A single isoleucine, set in a helix of a DUF960 domain-containing protein from Oscillospiraceae, touches four residues of the nanobody designed against it. Elsewhere on the site, a strand of this target pairs its backbone with the nanobody's third binding loop, CDR3.

The target sequence: MAYTFSGSKYITSGVAENFPIELQVALFSAVEQMREKVSGQLDYLQVFEIVTRVKGQKKFLHIYHMQECPEAKLEYFIPTDVEVNDKAYMIDDVDHITLLLAEEY

The starting nanobody: ELQLVESGGGLVQAGGSLTVSCAASGSVFNIYAMGWSRQAPGKERELVAEIKRSGSILYADTVKGRFTISRDNAKNTLYLQMNSLKPEDTAMYYCAATRGDSRHNLYHLYWGQGTQVTVSG

Every structure and effect here comes from comparing computed models, with nothing measured. Numbering runs sequentially along each chain rather than by an antibody scheme, making that isoleucine Ile21 and the strand Ser8 to Ile11. Each variant mutates the working design, the best nanobody so far.

Does H108Y improve predicted binding? The binder's His108, in CDR3, rests against the target's Lys9.

Result: No, it is a large predicted regression. The nanobody can no longer be placed reliably on the target. Both neighbours of position 108 make backbone hydrogen bonds to the target strand, so a larger ring between them may disturb the pairing.

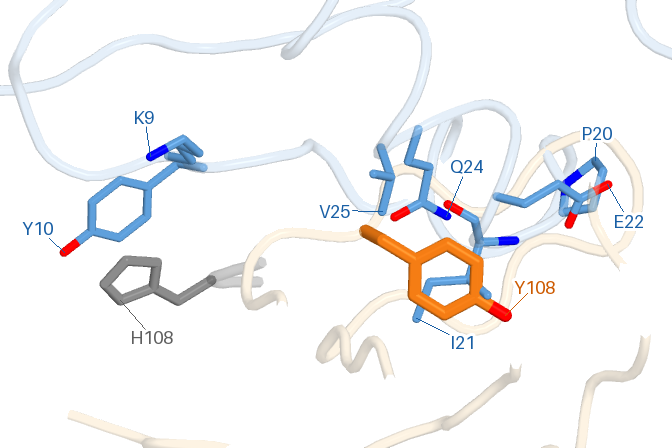
H108Y overlaid on the earlier pose, with the old side chain gray, the new one orange, and target Lys9, Tyr10, Pro20, Ile21, Glu22, Gln24 and Val25 blue. The close-ups each come from a single predicted structure, whose polar contacts are dashed; the description keeps to bonds found in a majority of the models.

How does A97L rate as a modification? Ala97, at the base of CDR3, only grazes the target's Ile21.

Result: Very harmful, most likely. No convincing complex emerges. Its neighbours Ala96 and Thr98 both lean on the target's Ile21, and there may be no room for leucine without shifting them.

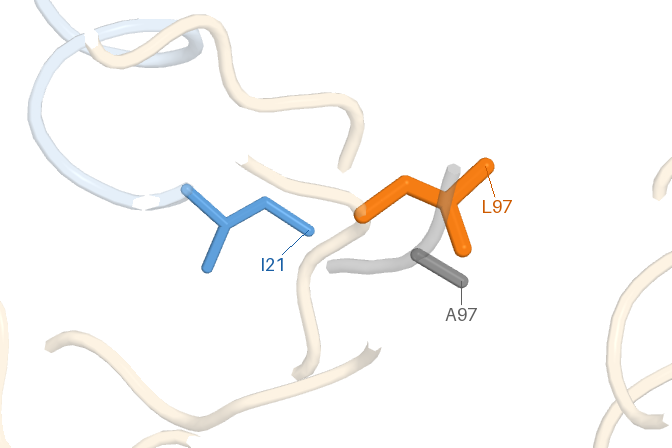
A97L overlaid on the earlier pose, beside target Ile21.

If Y107L were made, would binding suffer? The binder's Tyr107 makes a backbone hydrogen bond with the target's Ile11 and lies against Ile11, Ser13 and Ala16.

Result: No, binding is predicted to improve, and this becomes the working design. Leucine keeps all those contacts, while the binder's Asp61 gains a backbone hydrogen bond to the target's Asp81. An aromatic ring seems unnecessary here, though the local contacts don't explain the gain.

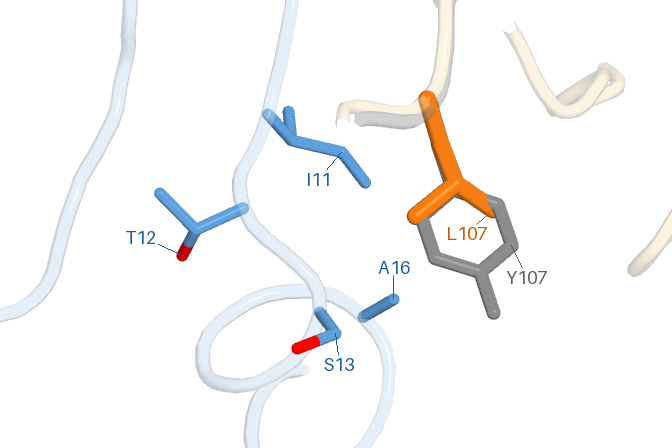
Y107L with target Ile11, Thr12, Ser13 and Ala16.

With Leu107 in place, would H108Y make a stronger or weaker binder? His108 now touches the target's Ser8, Lys9 and Tyr10.

Result: Much weaker, by prediction. Again the model finds no dependable arrangement, suggesting that tyrosine fits poorly whichever of the two residues sits next door.

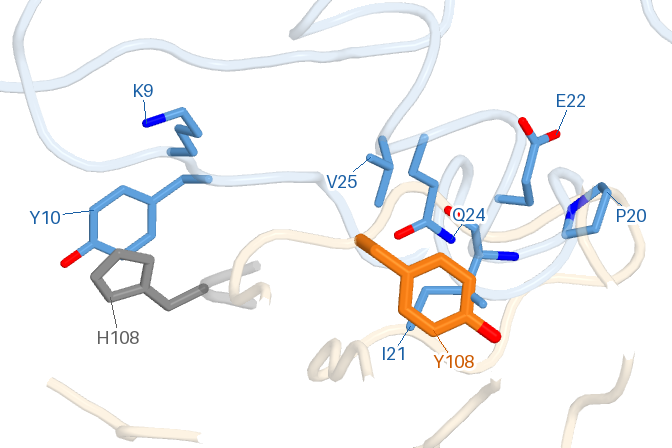
H108Y overlaid on the Leu107 design's pose, with target residues including Lys9, Tyr10 and Ile21.

Is L106M an improvement? Leu106, in CDR3, sits against the target's Tyr10 and Thr12.

Result: No, predicted binding is about the same, and leucine stays. Methionine keeps Tyr10 and trades Thr12 for the target's Thr98, while the binder's Arg45 gains a salt bridge to the target's Glu22. A flexible hydrophobic side chain of similar size appears to be a fair substitute.

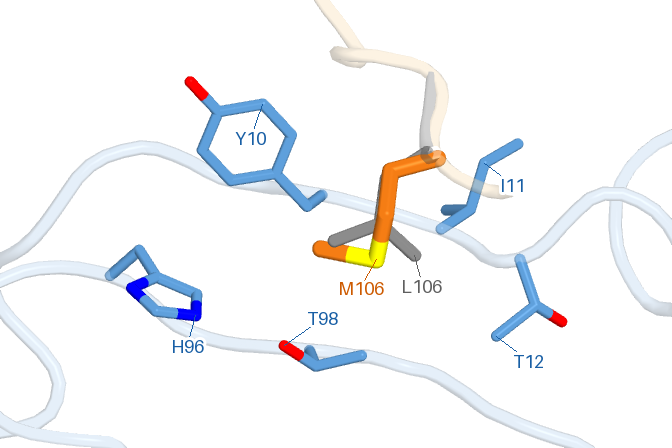
L106M with target Tyr10, Ile11, Thr12, His96 and Thr98.

How do Y59H and L106V rate together? Tyr59, in CDR2, brushes the target's Asp81, while Leu106 contacts its Tyr10 and Thr12.

Result: Very harmful, the model suggests. The binding geometry becomes uncertain. Valine may be too short to stand in for leucine, or Tyr59 may support the nanobody's own structure, but the pair cannot separate these possibilities.

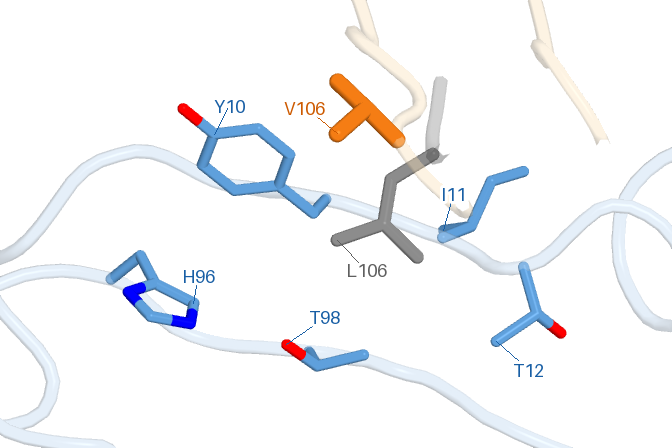
L106V with target Tyr10, Ile11, Thr12, His96 and Thr98.

Would binding suffer with L106Q alone? This puts a polar amide where the binder's leucine meets the target's Tyr10 and Thr12.

Result: Yes, predicted binding suffers badly. The nanobody has no well-defined position on the target. Since the similarly long methionine is tolerated, the likely problem is the loss of hydrophobic surface against the tyrosine ring.

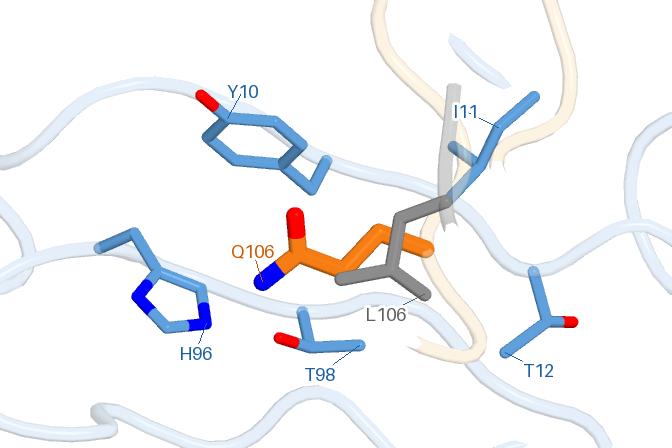
L106Q overlaid on the earlier pose, with target Tyr10, Ile11, Thr12, His96 and Thr98.

Would D101G give a stronger or weaker binder? Asp101, in CDR3, touches the target's Tyr10 and forms a hydrogen bond with it.

Result: Weaker, as modelled. Glycine makes no lasting contact with the target. Elsewhere, the binder's Tyr32 gains a hydrogen bond to the target's Glu17, and the binder's Arg103 reaches Tyr10 and forms a salt bridge with the target's Asp95. These additions apparently fail to offset the lost bond, or the flexibility that glycine brings to a loop.

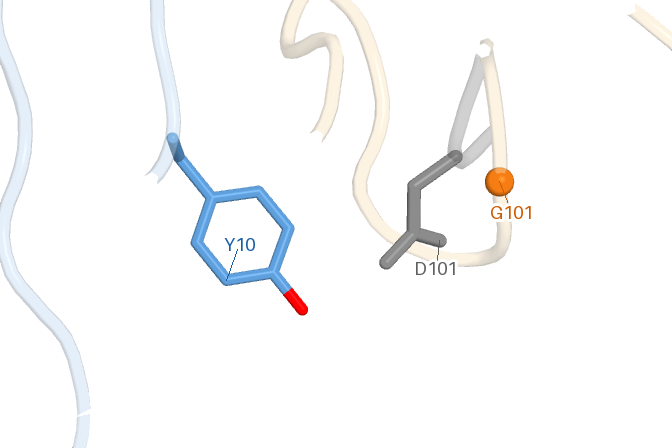
D101G beside target Tyr10.

Does L107W represent an improvement? The binder's Leu107 bonds backbone to backbone with the target's Ile11 and touches Ile11, Ser13 and Ala16.

Result: No, the prediction is a steep regression. Tryptophan retains the hydrogen bond and all three partners, so the contacts offer no explanation. Its double ring may simply be awkward to accommodate.

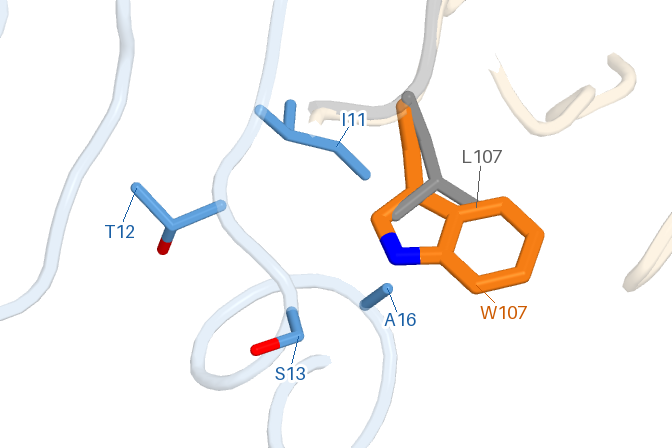
L107W with target Ile11, Thr12, Ser13 and Ala16.

How should G35F with E50D be rated? Gly35, in CDR1, lies just within reach of the target's Ile21. Glu50, in CDR2, presses against that isoleucine and hydrogen bonds to its backbone.

Result: Most likely very harmful. The model cannot settle on a complex. Phenylalanine could crowd Ile21, and the shorter aspartate could fall short of its backbone, so either mutation or both may be responsible.

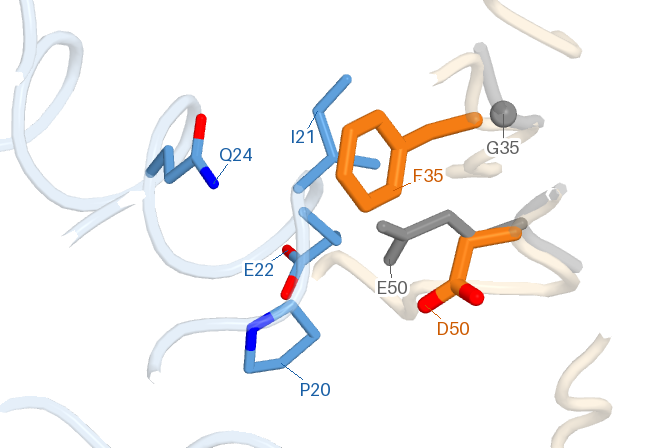
G35F and E50D overlaid on the earlier pose, with target Pro20, Ile21, Glu22 and Gln24.

If L107V were made, would binding suffer? It shortens the binder side chain that lies against the target's Ile11, Ser13 and Ala16.

Result: Yes, binding is expected to suffer greatly. No trustworthy placement remains. Valine branches right beside the backbone and may be unable to cover the surface that both leucine and tyrosine reach.

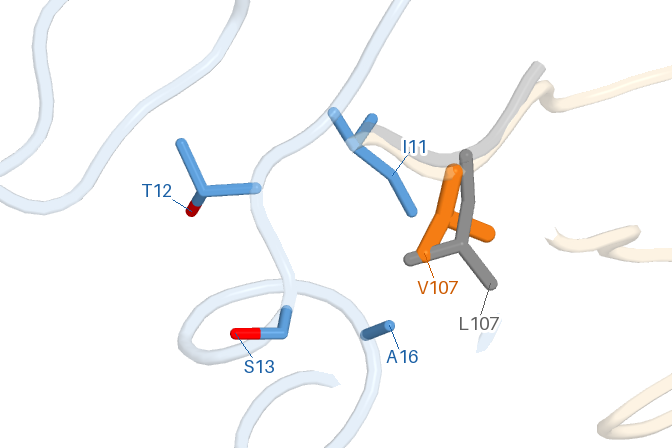
L107V with target Ile11, Thr12, Ser13 and Ala16.

Would E50V plus L107F be stronger or weaker? The binder's Glu50 holds the backbone of the target's Ile21, while Leu107 pairs with the target's Ile11.

Result: Far weaker in the prediction, with no reliable complex to inspect. Valine cannot make glutamate's side-chain hydrogen bond, which is a plausible cause, but the effect of phenylalanine is not isolated.

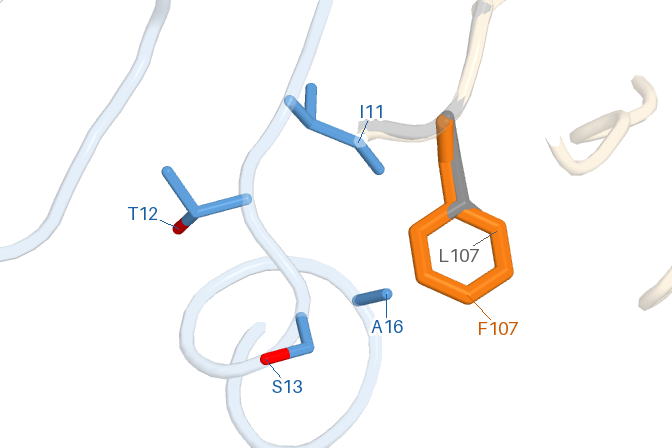
L107F with target Ile11, Thr12, Ser13 and Ala16.

Does H108E improve on the working design? The binder's His108 lies along the target's Ser8, Lys9 and Tyr10.

Result: Yes, it is a predicted improvement, and Glu108 joins Leu107 in the working design. Glutamate stays against Tyr10 and adds a hydrogen bond to Ser8. A slender, flexible acceptor probably suits this stretch of strand better than a ring. The nearby positive charge of Lys9 might help, although no salt bridge appears.

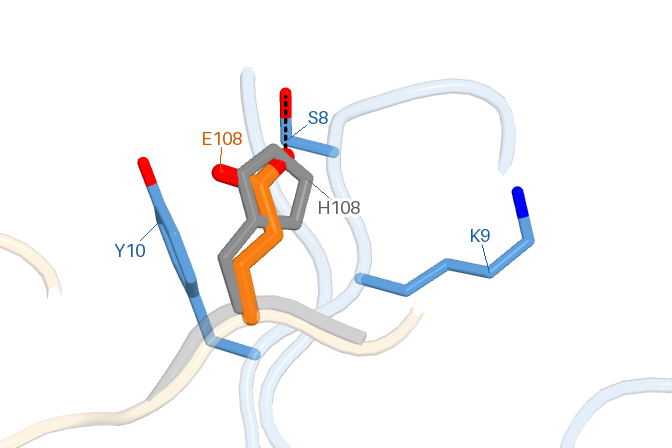
H108E with target Ser8, Lys9 and Tyr10.

How does R103P rate? Arg103, in CDR3, makes only glancing contact with the target's Tyr10.

Result: Neutral, most likely, and arginine is kept. Proline has no consistent contact with the target. There seems to be little to lose here, and the loop apparently accepts a stiffer backbone.

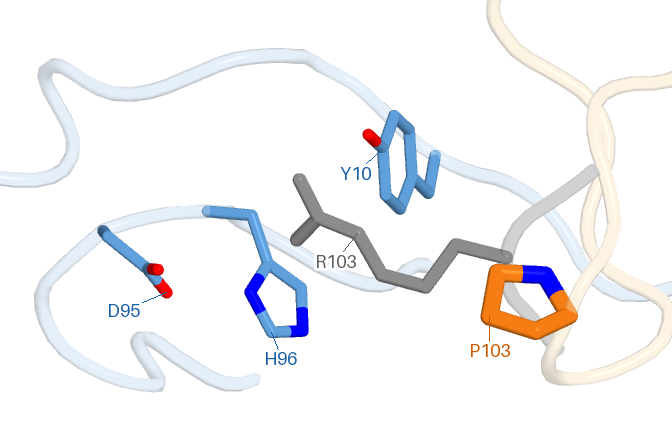
R103P with target Tyr10, Asp95 and His96.

Would binding suffer if G100Y and L107Y were made together? Gly100, in CDR3, has no regular partner on the target, and Leu107 now touches the target's Ile11 and Ala16.

Result: No, computed binding improves, and both mutations enter the working design. Tyr107 keeps the backbone bond to Ile11 and regains the target's Ser13, while the binder's Thr98 loses touch with Ile11. Tyr100 makes no steady contact, so the interface does not readily explain the gain. Replacing glycine might steady the loop, and leucine did beat tyrosine at 107 earlier, but neither mutation is tested alone in this background.

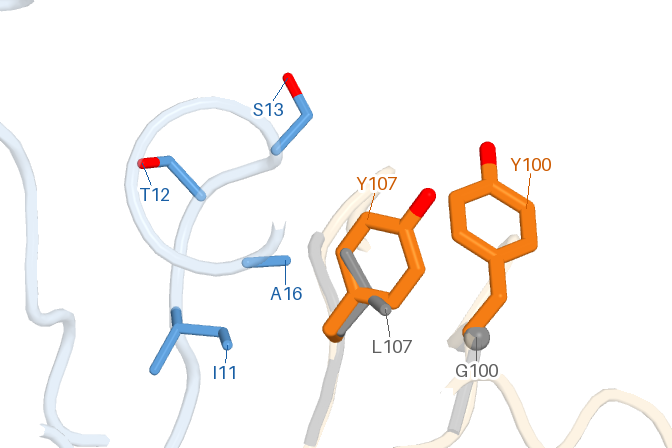
L107Y and G100Y with target Ile11, Thr12, Ser13 and Ala16.

Would E50F with L106V make a stronger or weaker binder? The binder's Glu50 still bonds to the backbone of the target's Ile21, and Leu106 now meets the target's Tyr10, Ile11 and Thr12.

Result: Much weaker, according to the model, which finds no credible way to dock it. Phenylalanine removes a hydrogen bond acceptor and valine shortens a hydrophobic contact, and either could account for the drop.

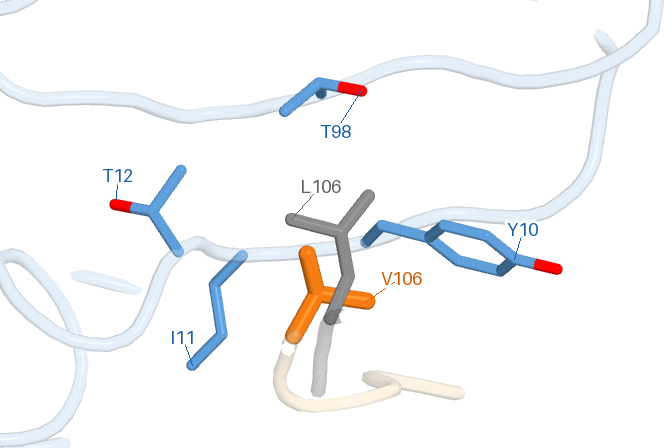
L106V with target Tyr10, Ile11, Thr12 and Thr98.

The best design overall carries G100Y and H108E, with position 107 back at its original tyrosine. It is predicted to bind far better than the start, and its interface is modelled with confidence.

Its sequence: ELQLVESGGGLVQAGGSLTVSCAASGSVFNIYAMGWSRQAPGKERELVAEIKRSGSILYADTVKGRFTISRDNAKNTLYLQMNSLKPEDTAMYYCAATRYDSRHNLYELYWGQGTQVTVSG

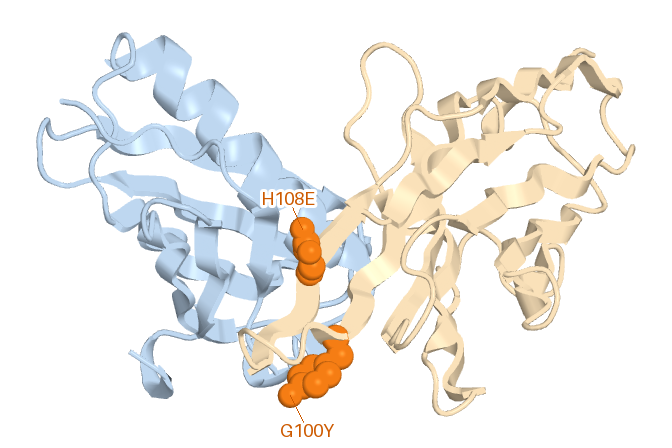
The whole final complex, with the target pale blue, the binder pale orange and the side chains that differ from the start as orange spheres.

So what does this target want? The predictions favor a CDR3 that runs along its strand, with the backbones of binder residues 107 and 109 bonded to the target's Ile11 and Lys9. On the binder, they favor leucine or methionine at 106, leucine or tyrosine at 107 depending on context, and glutamate at 108 to reach the target's Ser8. Asp101 is worth keeping for its hydrogen bond to the target's Tyr10. Tyr100 belongs to the best combination without a clear role, and position 103 tolerates proline.

On the target's helix, the binder's Leu109 and Trp111 together cover Ile21, Val25 and Phe28, while framework residues Ser37 and Arg45 engage the target's Glu22, though none of these four is varied. Glu50 is best left bonded to the backbone of Ile21, with the caveat that it is only ever replaced alongside another mutation. The predictions disfavor leucine at 97, tyrosine at 108, glutamine at 106, and both valine and tryptophan at 107. Extra hydrophobic bulk is no shortcut here: a side chain seems to need the size and polarity of the patch it faces.